# Exploring a nanobody interface with lipoate–protein ligase

The target is lipoate–protein ligase from Chloroflexota, possibly a single domain of it.

Target sequence: MKTATLTRKIPGGKLVRLDLTYSDHIESAKITGDFFLHPEDTLEALVAVIQGTALPINPTALTAKLEQVLADNNAQLIGASPADLVAILQEALT

Starting nanobody, numbered sequentially along the chain: QVQLVESGGGLVQAGGSLRLSCAASGSSISIYKIGWYRQAPGKQRELVAAIFTDGGTYYADSVKGRFTLSRDNAKNTVYLQMNSLKPEDTAVYYCNVKGSGSYWGQGTQVTVSS

Predicted complex (target, then binder):
Amino acid sequence: MKTATLTRKIPGGKLVRLDLTYSDHIESAKITGDFFLHPEDTLEALVAVIQGTALPINPTALTAKLEQVLADNNAQLIGASPADLVAILQEALT
Amino acid sequence: QVQLVESGGGLVQAGGSLRLSCAASGSSISIYKIGWYRQAPGKQRELVAAIFTDGGTYYADSVKGRFTLSRDNAKNTVYLQMNSLKPEDTAVYYCNVKGSGSYWGQGTQVTVSS
Repeated sequence: MKTATLTRKIPGGKLVRLDLTYSDHIESAKITGDFFLHPEDTLEALVAVIQGTALPINPTALTAKLEQVLADNNAQLIGASPADLVAILQEALT
Repeated sequence: QVQLVESGGGLVQAGGSLRLSCAASGSSISIYKIGWYRQAPGKQRELVAAIFTDGGTYYADSVKGRFTLSRDNAKNTVYLQMNSLKPEDTAVYYCNVKGSGSYWGQGTQVTVSS
């Protein structure tokens, strides 16, 4: 069981922090930062998709799943994008 | 603990202006993300303007160029200047601050008549 913490300033965006535990898959994930997400409970849905993702991640597939979560929740995410989150995830797991 | 009170709403003709205020107590607003949301009858609440902790701003496309968000840390108050108002701006406007928790005001009604 490994842990990773990574904080990144999104180019053209805001600060995002990921806190992860993982093995051959992502066991737990926490996403915080200076972005806005509305409705706020959409964050739990994003985390649920990330948790259980097998390593190595498929960045295109994971990005599409996160985009679908935003669409399904009619959500506004400001200051970060699903692609940004996946890029930070990939960096944290490397 | 943060308490927020919005004010400045009212009835205005299309093309007019209003300035909303959100007065905070209990903590300094300088350390929070701050948003203005609105909810029109029968619609979901939407974010229309925000100030991030780094001082950057966001405006929804529907209000960009017409609304200006500002902060007066000495008065612990956030303002939303709304110019060139349209009937579709009619809504209850809420301010929100986010830090370790999320805090909302009671809302102020803005009604724009044609």

All structures and outcomes described here are computed predictions, and none comes from an experiment.

## 1. A50->Q + F52->K + T53->N

In the binder's CDR2 loop, A50 rests on target F36, F52 lies against target K14, D34, F35 and F36, and T53 hydrogen-bonds to target D34. With all three mutated, predicted binding is weaker, and the starting design remains the parent sequence. No reliable pose emerges. Losing nonpolar cover over F36 may matter, but no single mutation can be blamed.

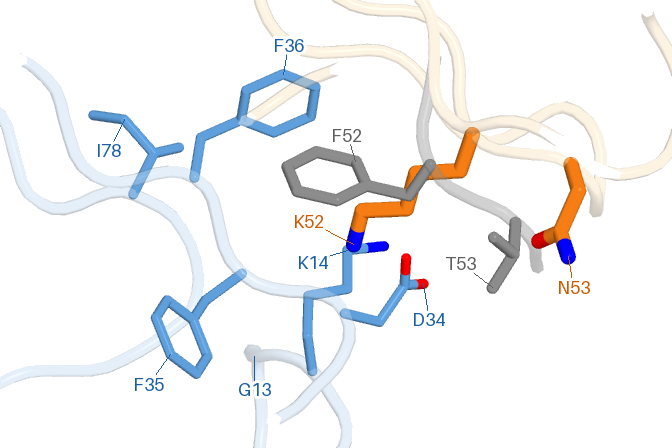
F52->K and T53->N on the parent's pose, with old side chains gray, new ones orange and target residues, including K14, D34 and F36, blue. Here and below, any dashes link polar atoms that lie close in one sampled model; the text goes by what most predictions agree on, which may be fewer bonds.

## 2. F52->V + Y58->T + S102->A

F52 changes again, along with Y58, which touches target I78, and S102, which hydrogen-bonds to target E40. This candidate is a poorer predicted binder. Its placement is uncertain, though shrinking two aromatic residues plausibly removes useful packing.

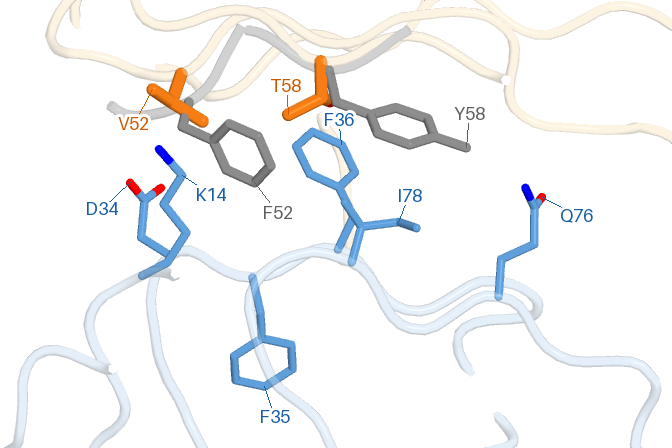
F52->V and Y58->T overlaid on the parent's pose, near target K14, F36 and I78.

## 3. F52->W

Only the ring lying against target K14 and D34 through F36 changes here. The mutation is expected to help, and it joins the parent sequence.

Tryptophan still contacts K14, D34 and F36, and its ring NH, which phenylalanine lacks, donates a hydrogen bond to the D34 backbone. Binder K33 gains a salt bridge and a backbone hydrogen bond with D34, while binder T53 lets go of it. The gains seem to outweigh that loss.

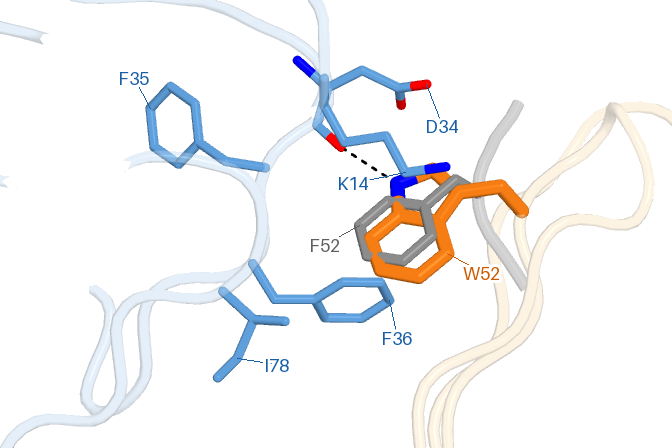
F52->W among target K14, D34, F35, F36 and I78.

## 4. W52->K

Lysine replaces the tryptophan that contacts target K14, D34 and F36. Predicted binding is much weaker, with no dependable pose. A flexible chain probably cannot stand in for the flat ring, and its positive charge may repel K14.

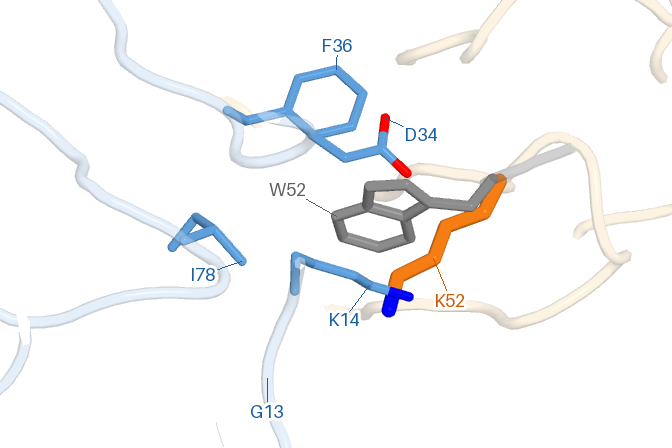
W52->K placed on the parent's pose beside target K14, D34 and F36.

## 5. W52->H

Histidine puts a smaller ring with an NH where tryptophan bonds to the target's D34 backbone. The candidate is expected to be a far weaker binder. It cannot be placed confidently, but the result suggests that a potential hydrogen-bond donor is insufficient without the broad ring.

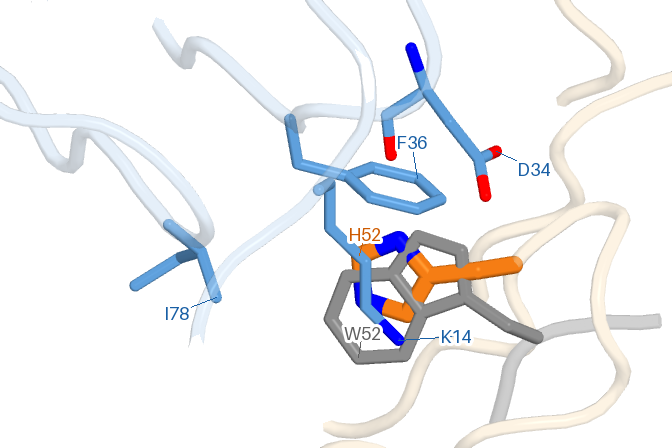
W52->H with target K14, D34, F36 and I78.

## 6. Y58->F

Binder Y58, which leans on target I78, loses its hydroxyl. Predicted binding is essentially unchanged, and the parent sequence keeps tyrosine. Phenylalanine also meets I78, so the hydroxyl appears to contribute little.

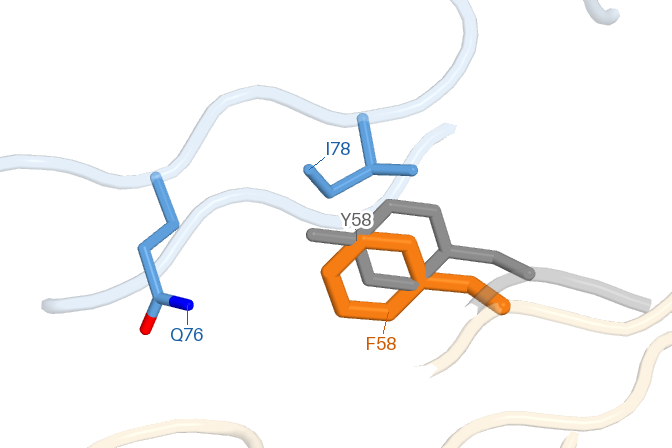
Y58->F beside target Q76 and I78.

## 7. Y58->R

The same ring on target I78 gives way to a long, positively charged side chain. This is expected to hurt. The nanobody adopts a different pose, with R58 forming salt bridges to target D24 and E27. Arginine likely suits the nonpolar I78 poorly, and the new charge pairs apparently do not compensate.

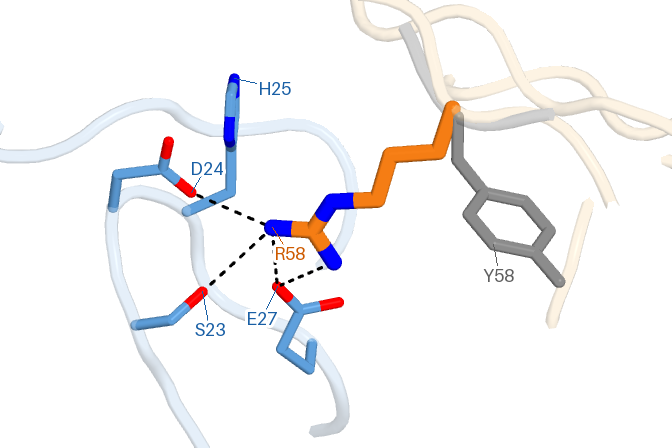
Y58->R near target D24 and E27, with the parent overlaid on the new pose.

## 8. Y58->W

Tryptophan now takes tyrosine's place against target I78. The modelled interface improves greatly, and W58 is carried forward. Its partner is still I78, while binder K33 loses its hydrogen bond to the target's D34 backbone. A larger ring may bury more nonpolar surface, although the contacts alone do not explain so large a gain.

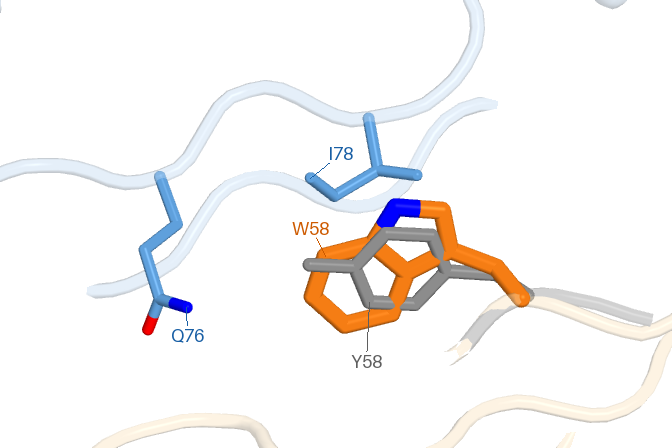
Y58->W next to target Q76 and I78.

## 9. G56->S

Binder G56, in CDR2, has no lasting contact with the target. With serine there, predicted binding is stronger, and this candidate becomes the parent sequence. S56 hydrogen-bonds to target K14, which probably accounts for the benefit: a small polar residue gives the lysine a partner while adding little bulk.

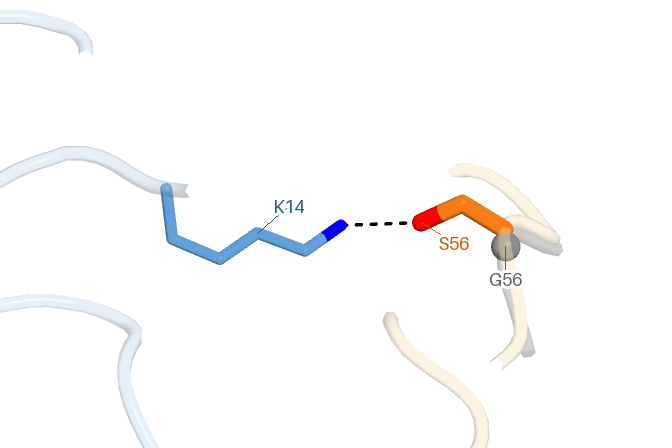
G56->S and target K14.

## 10. K33->R + W58->D + S100->N

In CDR1, K33 lies against target D34 and F36 and forms a salt bridge with D34. W58 covers target I78, and S100 in CDR3 has no steady partner. The triple mutant is a much poorer predicted binder and has no trustworthy pose. Putting a charge beside I78 is a reasonable suspect, but the other mutations may contribute.

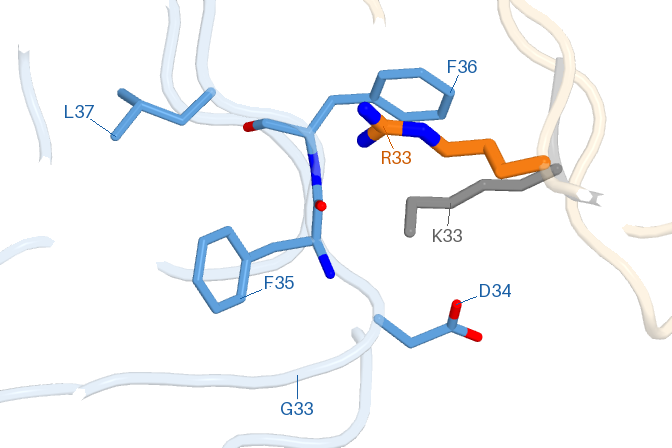
K33->R superimposed on the parent's pose, along target G33 through L37.

## 11. D54->E

Binder D54 only grazes target K14, and glutamate extends its reach by one carbon. Predicted binding stays about level, so D54 is retained. E54 makes a salt bridge with K14 but also sits near the negatively charged target D34, and the attraction and repulsion may cancel.

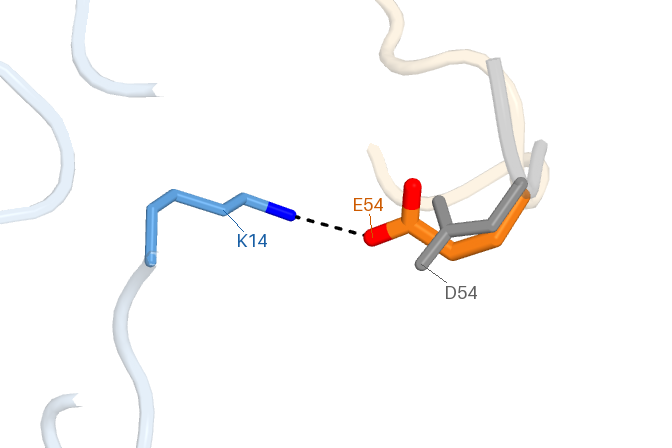
D54->E and target K14.

## 12. S100->I

A branched, nonpolar side chain replaces binder S100, which makes no consistent target contact. The mutation is expected to make little difference and is not kept. Isoleucine finds no steady partner either, so this position probably lies outside the working interface.

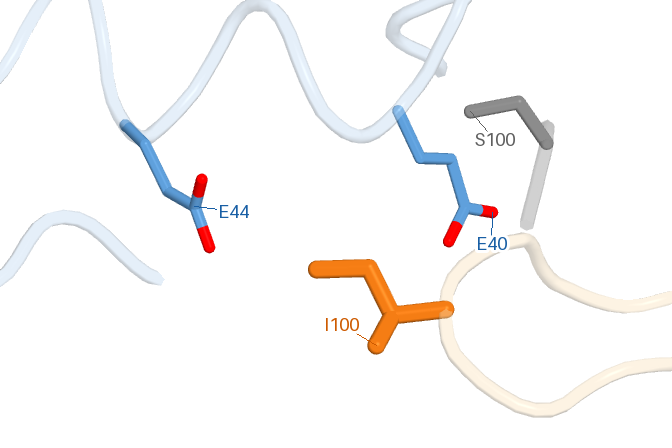
S100->I with target E40 and E44, the parent laid onto the new pose.

## 13. I34->V + G35->D + W52->Y

Binder I34 and G35 both brush target F36, while W52 contacts target K14 and F36 and bonds to the D34 backbone. Together, these mutations are expected to hurt badly. No clear pose is available. Losing tryptophan and introducing an acid near F36 are both plausible causes, and this candidate cannot separate them.

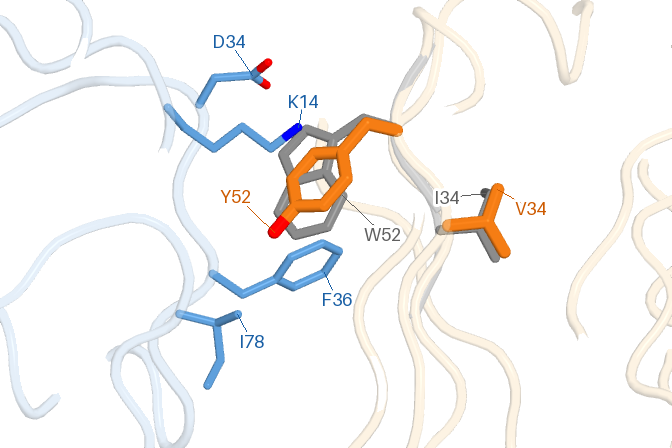
W52->Y and I34->V on the parent's pose, with target K14, D34, F36 and I78.

## 14. W52->F

Binder position 52 returns to its original residue, giving up the NH that bonds to the target's D34 backbone. The modelled interface deteriorates sharply.

Phenylalanine touches target K14, D34, F36 and I78, and binder T53 regains its hydrogen bonds to D34. Binder K33 bonds to the target's F35 backbone but loses its D34 salt bridge. This largely reverses candidate 3, suggesting that tryptophan and the accompanying salt bridge are worth more than the T53 contacts.

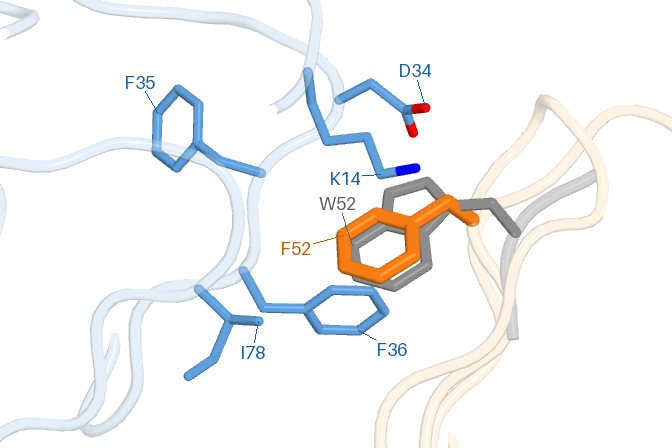
W52->F among target K14, D34, F35, F36 and I78.

## 15. G35->V

Binder G35, in faint contact with target F36, acquires a branched side chain. The result is expected to be a much weaker binder, and glycine stays.

Valine does press against F36, but binder L47 loses that ring and contacts target H38 and Q76 instead. Binder K33 also gains a bond to the target's F35 backbone. Glycine may leave room for F36 to settle in, so that filling the space disrupts better packing.

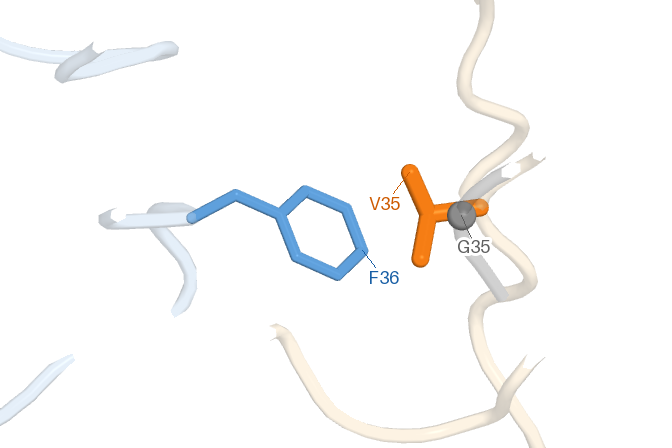
G35->V beside target F36.

## 16. I31->S + V97->I + K98->H

Neither I31 in CDR1 nor V97 in CDR3 contacts the target steadily, and binder K98 only just reaches target E40. This candidate is a better predicted binder and becomes the parent sequence.

H98 sits against target F36 and E40 and hydrogen-bonds to the L37 backbone. I97 skims E40, and S31 has no steady partner. In addition, the backbone of binder G99 bonds to E40, and binder K33 bonds to the target's F35 backbone. Histidine's combination of ring and hydrogen bond looks like the main contributor, but it is never tested alone.

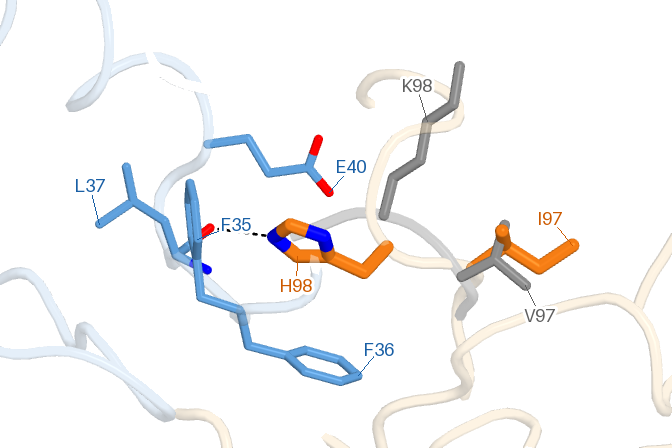
K98->H and V97->I with target F35, F36, L37 and E40.

## What the target wants from a binder

Candidate 16 is the best design overall, with far stronger predicted binding than the start. It carries I31->S + F52->W + G56->S + Y58->W + V97->I + K98->H.

Final sequence: QVQLVESGGGLVQAGGSLRLSCAASGSSISSYKIGWYRQAPGKQRELVAAIWTDGSTWYADSVKGRFTLSRDNAKNTVYLQMNSLKPEDTAVYYCNIHGSGSYWGQGTQVTVSS

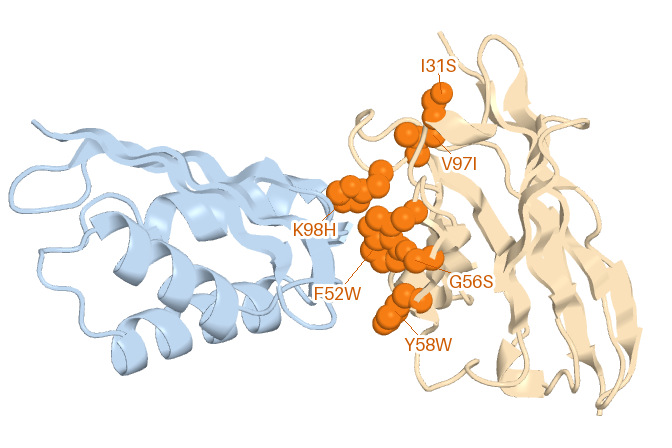
The final complex, with the target pale blue, the binder pale orange and side chains that differ from the start as orange spheres.

The predictions favor broad aromatic side chains over target F36 and I78. Tryptophan is the best residue tried at binder position 52, where it pairs packing with a hydrogen bond to the target backbone, and at position 58, where it covers I78.

Around these rings, they favor well-placed polar groups: binder K33 paired with target D34, S56 bonded to target K14, and H98 and G99 engaging target L37 and E40. Binder L47 and A50 add nonpolar contact with F36. The framework completes the modelled interface, with Y37, R45 and W104 meeting target H38 and Q44 meeting target N74.

The predictions argue against smaller or charged residues at binder position 52, a charge at 58, and added bulk at 35. An extra contact is not automatically a gain, since a salt bridge beside a like charge, or packing that displaces a neighbor, can leave predicted binding unchanged or weaker.